User: An arginine sits among acidic residues on the strands of my target, a circadian clock KaiB family protein from Phenylobacterium terrae. What would suit that surface in a nanobody?

The target sequence: MAGAPAPPLDLRLYVAGDSAGARRARENLQRLRTHLPAGSAVEVVDVLVEPGLAEAAGILATPTLSDDGHDPPRRIVGDLSDLDRVMDFFGLAPREAGE

The starting nanobody: DVQLVESGGGLVQAGGSLRVSCAASGRTSSDYNMGWFRQAPGKEREFVAAIRWSDDSTYYADSVKGRFTISRDSAKNTVYLQMNSLKPEDTAVYYCAASLGFWALVRGSSGGRIYWGQGTQVTVSS

Modelled complex:
């Protein structure tokens, strides 16, 4: 029998300002978005603008992509350049070569 | 730390309306997704409605869809639940909830951290 669609994810990308790493992470996040289950929360948090949120989430390094739908959260540190690794980490099926 | 204080509960006749409020406070409270749950006597706490912090998009349990509206006043850091066409089966303690994960709210703590208020009683008489 066909299973239910994959549940939406709660993803936040924590970045610090507008460094080259932050820009790369933002770009790579856009490529990732096309592979997320419908309705997923995908948000970018600049820890220089919202340092309290980074503290509340326990973020120790940037860029970090965090799945806040888990306790403890699932997190990858880095600019998300290896999109296949990122997708495998979050259990997403890589369908598209346009990463 | 997020602190949540509900208000606005009370006694209302079936078919009536009531609005409950939840004031959020704490260092980062404006960055949390917010929602409402309810627990009737002898039943498990159940999801009612949630609103996303970033764009105010909403999600409702089927049992309240079309009758209840969740909204937010970001300037007051307050979330509201407008309850219309109330039925006796809506009688419950209504709890405000907050989480960094929106779907953690909808699923009711299946993996994500949730902060809870103390609840406000809503009683619907026939």
């Amino acid at each position: 029998m066909a299973g239910a669609p994959a549940p939406p994810l709660d993803l936040r990308l924590y970045v610090a300002g507008d460094s080259a790493g932050a820009r790369r992470a933002r770009e790579n996040l856009q490529r990732l978005r096309t592979h997320l289950p419908a309705g997923s929360a995908v948000e970018v948090v600049d820890v220089l603008v919202e340092p309290g949120l980074a503290e509340a989430a326990g973020i120790l390094a940037t860029p970090t992509l965090s799945d806040d739908g888990h306790d403890p959260p699932r997190r990858i540190v880095g600019d998300l350049s290896d999109l296949d690794r990122v997708m495998d980490f979050f259990g997403l099926a890589p369908r598209e070569a346009g990463e | 730390d997020v602190q949540l204080v509900e208000s606005g509960g009370g006694l209302v006749q079936a078919g009536g309306s009531l609005r409950v409020s939840c004031a959020a406070s704490g260092r980062t409270s404006s960055d949390y997704n917010m929602g409402w749950f309810r627990q009737a006597p002898g039943k498990e706490r159940e999801f009612v409605a949630a609103i996303r912090w970033s764009d105010d998009s909403t999600y409702y349990a089927d049992s309240v869809k079309g009758r209840f509206t969740i909204s937010r006043d970001s300037a007051k850091n307050t979330v509201y639940l407008q309850m219309n066409s109330l039925k006796p089966e809506d009688t419950a303690v209504y709890y405000c909830a907050a989480s960094l994960g929106f779907w953690a709210l909808v699923r009711g703590s299946s993996g994500g951290r949730i902060y809870w208020g103390q609840g406000t009683q809503v009683t619907v008489s026939s």

Model: We can compare each nanobody mutant with the current lead, numbering both chains sequentially rather than by an antibody scheme. The structures and effects on binding are a prediction model's presumably sensible guesses, and none is a measurement.

User: What does G112->R in CDR3 do?

Model: The starting nanobody has no reliable placement on the target, so G112 has no known partners. The mutation is predicted to impair binding. The mutant cannot be placed either, so contacts offer no explanation, and the start remains the current lead.

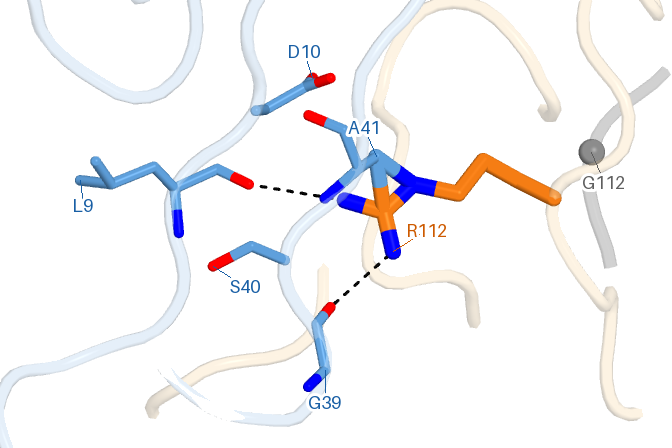
G112->R near target L9, D10 and G39, with the old binder laid onto the new pose, the old side chain gray, the new one orange and target residues blue. The close-ups each come from a single predicted structure, whose polar contacts are dashed; the description keeps to bonds found in a majority of the models.

User: And D31->A/R52->N, in CDR1 and CDR2?

Model: Again, the old residues have no assignable contacts. This mutant far outperforms the start in silico and becomes the current lead. The backbone of A31 hydrogen-bonds to target R12, the strand arginine, and the residue rests against target L53, while N52 hydrogen-bonds to target E43. Alanine probably suits the leucine better than a carboxylate does, but neither mutation can be credited alone.

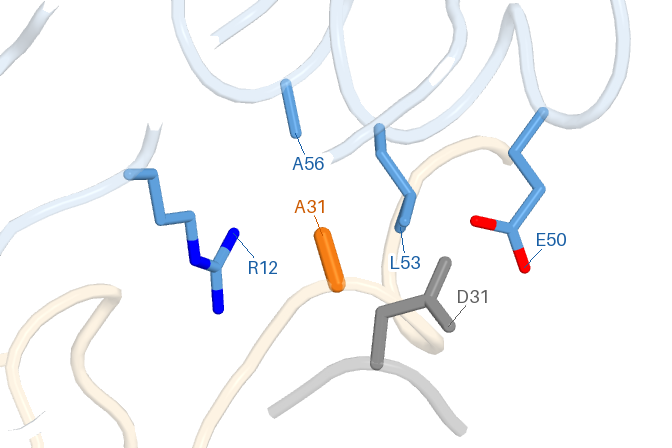
D31->A with target R12, E50, L53 and A56.

User: What about G112->Y/R113->E?

Model: In CDR3, G112 shares a backbone hydrogen bond with target G69, and R113 forms a salt bridge with target D71. The pair is predicted to impair binding severely, leaving no dependable pose. Glutamate may repel D71, and tyrosine may crowd that target loop.

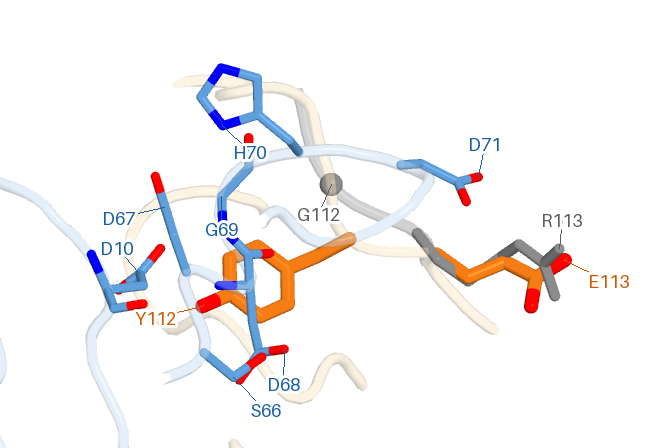
G112->Y/R113->E laid onto the earlier pose, by target G69, H70 and D71.

User: How does S29->F fare?

Model: S29, in CDR1, has no consistent contact with the target. The mutation is predicted to improve binding, so it joins A31 and N52 in the current lead. F29 finds no consistent partner either, and binder R27 and T28 lose their contacts with target E55. The contacts do not explain the gain, though the ring might influence the loop's shape.

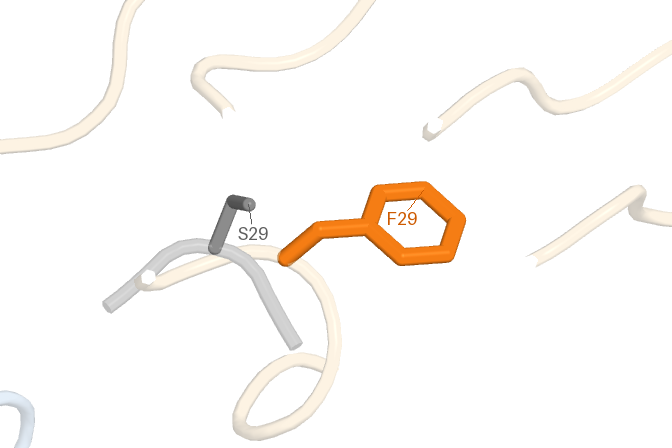
S29->F, with no target residue near enough to draw.

User: What happens with W53->R/W103->Q?

Model: W53, in CDR2, lies against target R12, E43, V45 and L53 and hydrogen-bonds to E43. W103, in CDR3, covers target P8 and D10 and hydrogen-bonds to D10 and G39. The mutant underperforms badly in silico. Q103 keeps those contacts, while R53 forms salt bridges with target E43 and E50 but sits near the positive R12, and binder N52 loses its bond. The new ion pairs may not repay the repulsion and lost aromatic surface.

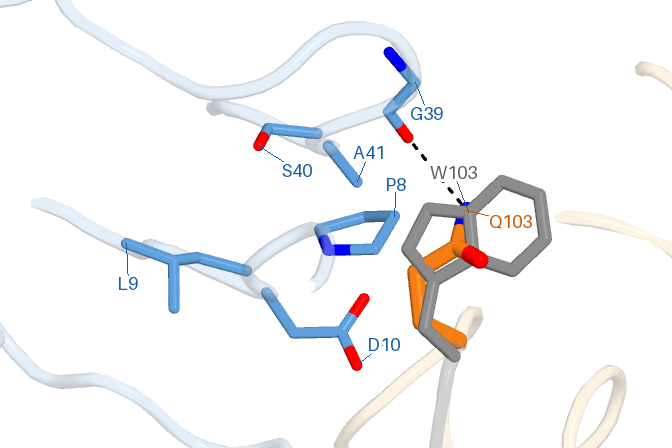
W103->Q with target P8, D10 and G39.

User: And T28->I/R113->G?

Model: T28, in CDR1, touches target A56, and R113 pairs with target D71. This combination is predicted to impair binding. I28 still touches A56, but glycine cannot form the salt bridge. Binder N52, W53 and G112 also lose hydrogen bonds, although S54 gains one to target E43. The missing arginine is a plausible cause, but it is not isolated here.

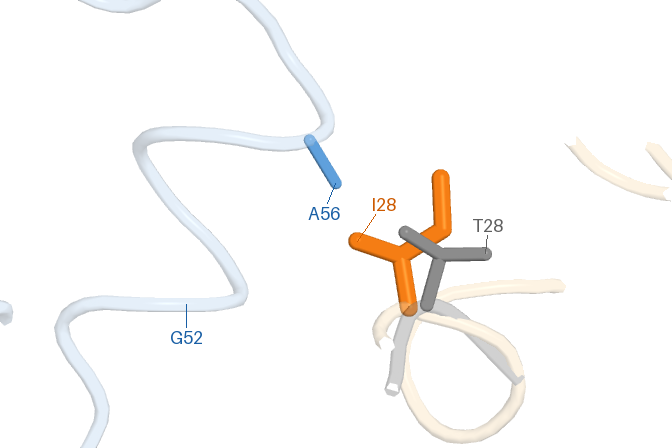
T28->I with target G52 and A56.

User: What of A31->G/L100->E?

Model: Both backbones hydrogen-bond to target R12. A31 also meets target L53, and L100, in CDR3, nestles against target A57 and D68. The mutant greatly underperforms in silico. G31 loses L53, and E100 loses A57 and the R12 bond while bringing its charge close to D68. Reduced nonpolar contact and repulsion between acids probably both contribute.

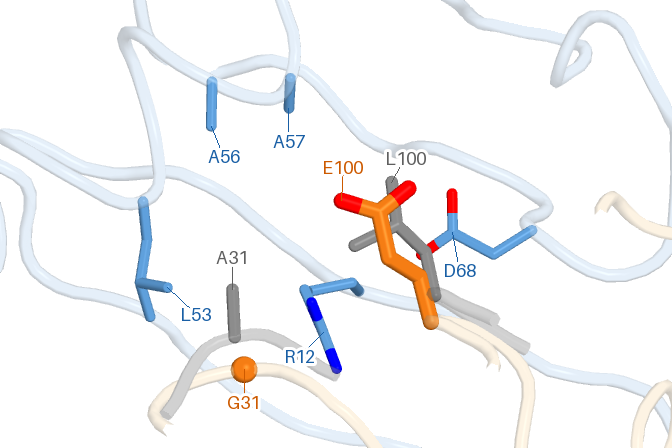
A31->G/L100->E with target R12, L53, A57 and D68.

User: Suppose the only mutation is A31->F.

Model: It replaces the methyl beside target L53 with a large aromatic side chain, and is predicted to impair binding sharply. F31 keeps alanine's contacts and hydrogen bonds appear elsewhere, but binder W53 comes off target L53, and binder T28 off target A56. The ring seems to displace its neighbours from the helix.

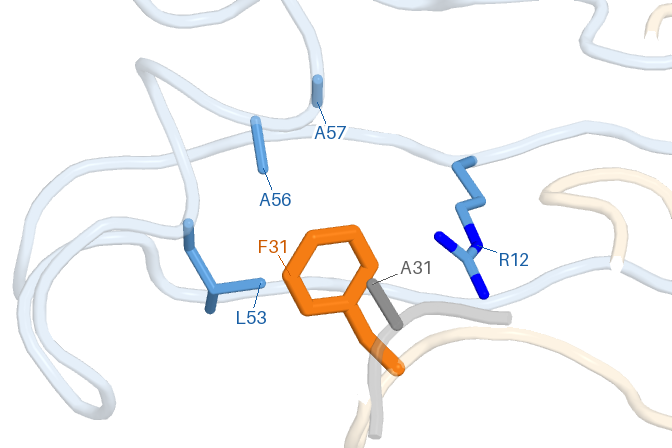
A31->F with target R12, L53, A56 and A57.

User: How about Y32->L/L100->M?

Model: Y32, in CDR1, only grazes target A56, while L100 sits against target A57 and D68. The mutant underperforms the current lead in silico. L32 has no lasting contact, and M100 keeps the backbone bond but leans on target R12 and D68, leaving A57. Branched leucine may fit that spot better, though losing the tyrosine could matter too.

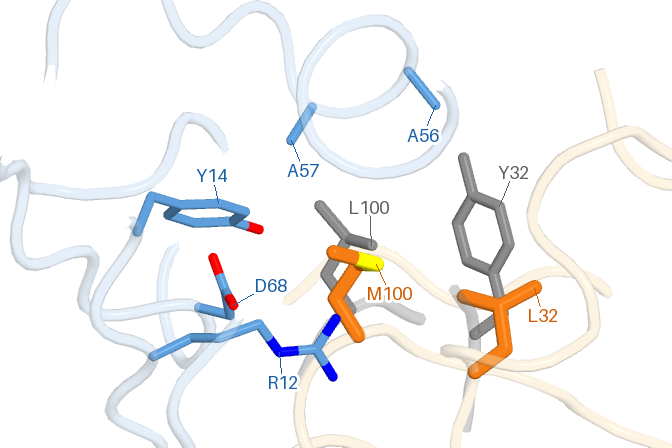
Y32->L/L100->M with target R12, A56, A57 and D68.

User: What does S54->V/W103->Y do?

Model: S54, in CDR2, scarcely reaches target E43, and W103 lies over target P8 and D10. The mutations are predicted to impair binding greatly. Y103 adds contacts with target G39, S40 and A41, and V54 presses on E43, but binder N52 and W53 lose their hydrogen bonds to that glutamate. Trading a carboxylate's polar partners for a nonpolar neighbour is one likely cost.

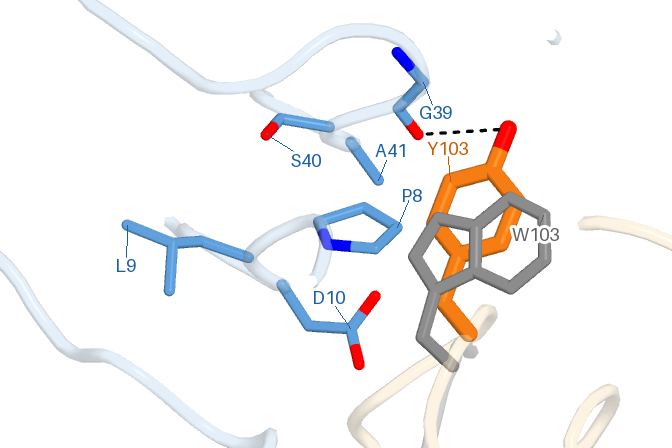
W103->Y with target P8, D10, G39, S40 and A41.

User: And F102->H/A104->S?

Model: These CDR3 residues both hydrogen-bond to target D10 through their backbones. The mutant underperforms by a wide margin in silico and cannot be placed reliably. Although the bonds use main-chain atoms, more polar side chains may alter the loop shape that presents them.

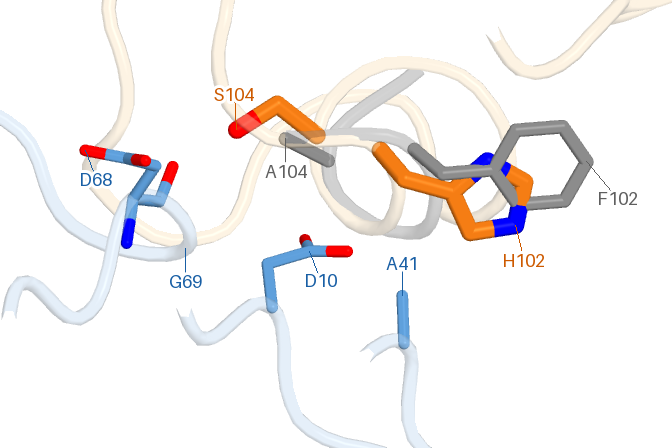
F102->H/A104->S laid onto the earlier pose, by target D10, A41, D68 and G69.

User: What comes of N33->E/G101->D?

Model: N33, in CDR1, brushes target R12, and G101, in CDR3, brushes target D10 and D68. This pair is predicted to impair binding heavily, and no clear pose emerges. Glutamate could in principle pair with R12, but an aspartate at 101 would probably be squeezed between acids.

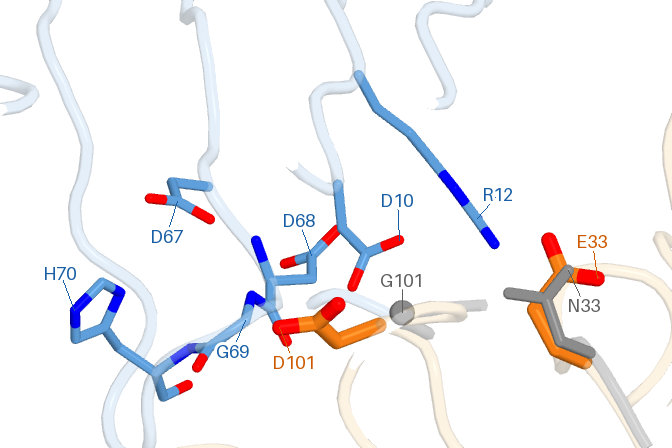
N33->E/G101->D laid onto the earlier pose, by target D10, R12 and D68.

User: What about L100->K alone?

Model: L100 contacts target A57 and D68, with its backbone bonded to R12. The lysine mutant strongly underperforms in silico and has no trustworthy placement. Despite the nearby acid, this position appears to need nonpolar packing, which also fits the glutamate result.

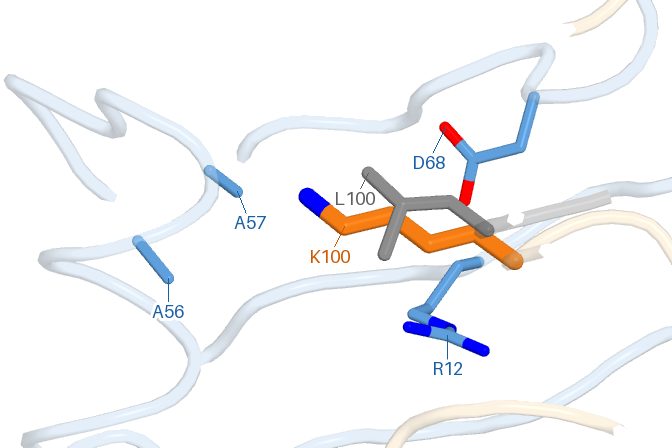
L100->K with target R12, A56, A57 and D68.

User: How does W53->L/W103->R compare?

Model: W53 spans target R12, E43, V45 and L53, and W103 covers target P8 and D10. The change is predicted to impair binding severely. R103 keeps the old contacts and extends to target S40 and A41, but the binder's new leucine merely skims R12, and binder L100 loses its backbone bond. Leucine is probably too small to span tryptophan's patch, though R103 may share the blame.

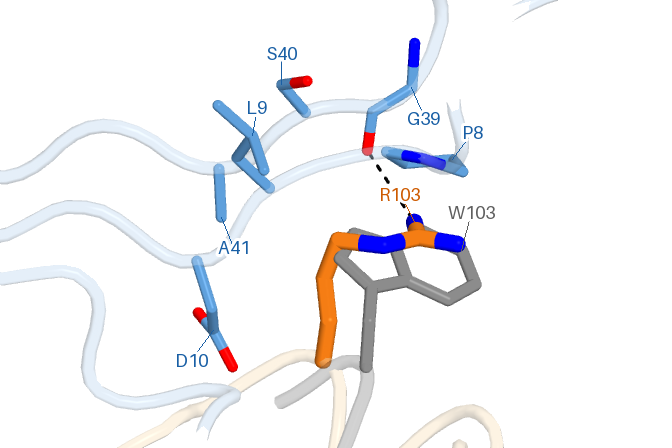
W103->R with target P8, D10, G39, S40 and A41.

User: And G101->D/R113->G?

Model: G101 lightly touches target D10 and D68, and R113 pairs with target D71. In silico the mutant underperforms drastically, with no settled pose. Both mutations make CDR3 more negative, which presumably suits this acidic surface poorly.

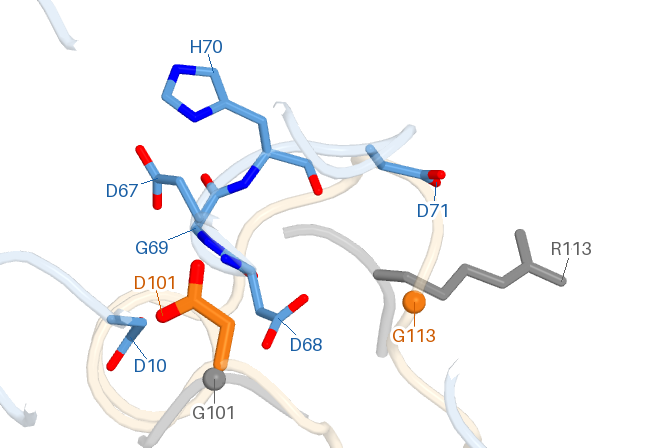
G101->D/R113->G laid onto the earlier pose, by target D10, D68 and D71.

User: What does Y32->F/R113->V give?

Model: Y32 has marginal contact with target A56, and R113 holds target D71. The pair is predicted to impair binding greatly. Neither new residue keeps a regular target contact, binder G112 loses its bond to target G69, and binder W53 leaves target L53. The salt bridge may help hold the adjacent backbone in place, although the missing tyrosine hydroxyl cannot be excluded as a cause.

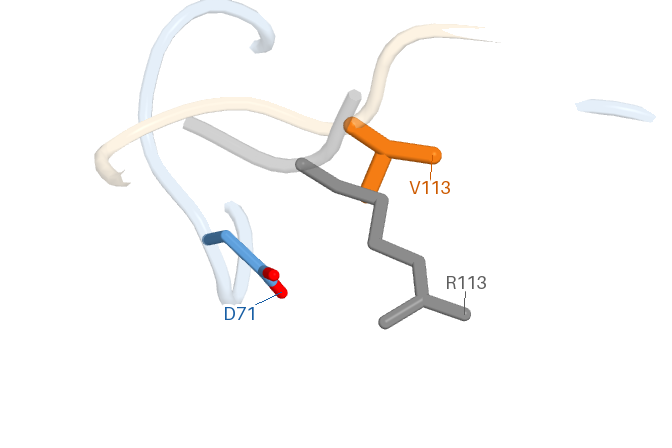
R113->V with target D71.

User: How about A104->S/G112->Q?

Model: A104 bonds to target D10 and G112 to target G69, both through the backbone. The mutant far underperforms the current lead in silico, and its placement is uncertain. Glycine may allow a conformation that glutamine resists, or serine may disturb the loop near D10.

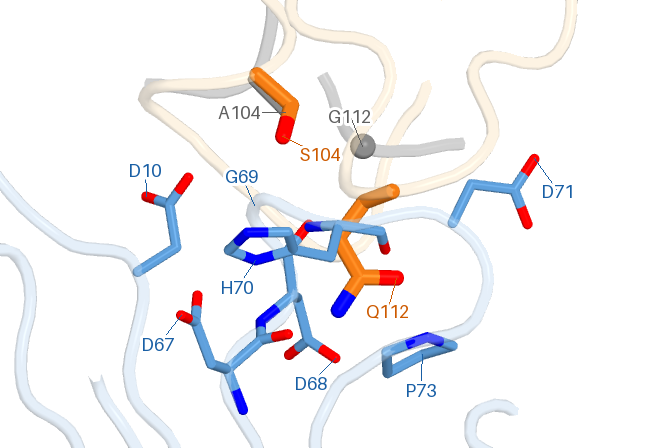
A104->S/G112->Q laid onto the earlier pose, by target D10, G69 and H70.

User: And S30->T/W53->L?

Model: S30, in CDR1, just reaches target L53, while binder W53 covers the patch around target E43 and V45. This is predicted to impair binding sharply. T30 behaves much like serine, but the new leucine retains only a faint contact with target R12, and binder N52 loses its E43 bond. Loss of the broad indole ring again looks like the main cause.

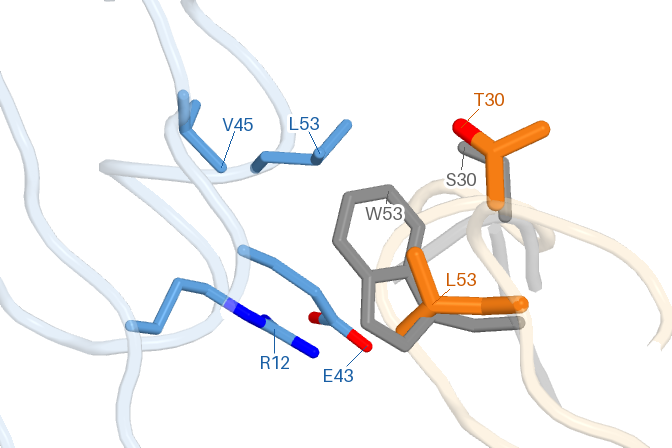
S30->T/W53->L with target R12, E43, V45 and L53.

User: Which design comes out best overall?

Model: The one carrying S29->F/D31->A/R52->N, which far outperforms the start in silico and has a confidently predicted interface.

Its sequence: DVQLVESGGGLVQAGGSLRVSCAASGRTFSAYNMGWFRQAPGKEREFVAAINWSDDSTYYADSVKGRFTISRDSAKNTVYLQMNSLKPEDTAVYYCAASLGFWALVRGSSGGRIYWGQGTQVTVSS

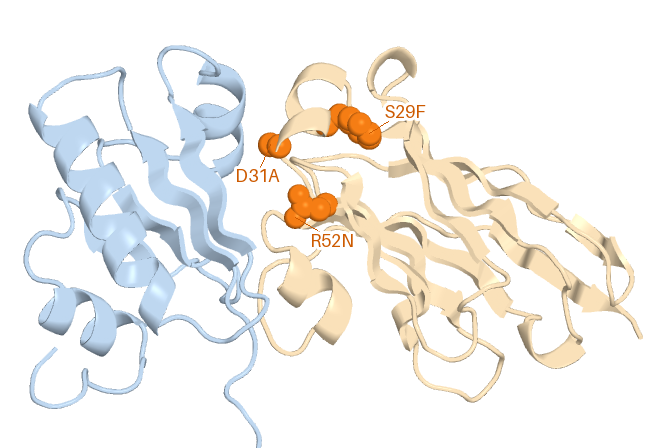
The final complex, with the target pale blue, the binder pale orange and the side chains of S29->F/D31->A/R52->N as orange spheres.

User: So what does this target want from a binder?

Model: The predictions favor backbone hydrogen bonds to its charged strand residues: binder A31 and L100 to target R12, and binder F102, W103 and A104 to target D10. Around these, they favor a small alanine at 31 against target L53, leucine at 100 against target A57, asparagine at 52 and a broad tryptophan at 53 bonding to target E43, and a positive arginine at 113 for target D71. Tryptophan at 103 over target P8 and glycine at 112 beside target G69 look worth keeping, and phenylalanine at 29 helps without steady contact. The preferences at 52, 53, 103, 112 and 113 rest mainly on paired mutations, so they are less certain.

The predictions argue against bulk at 31, either charge at 100, acids facing target D10, D68 or D71, and changes that strip target E43 of its hydrogen bonds, even when new contacts appear elsewhere.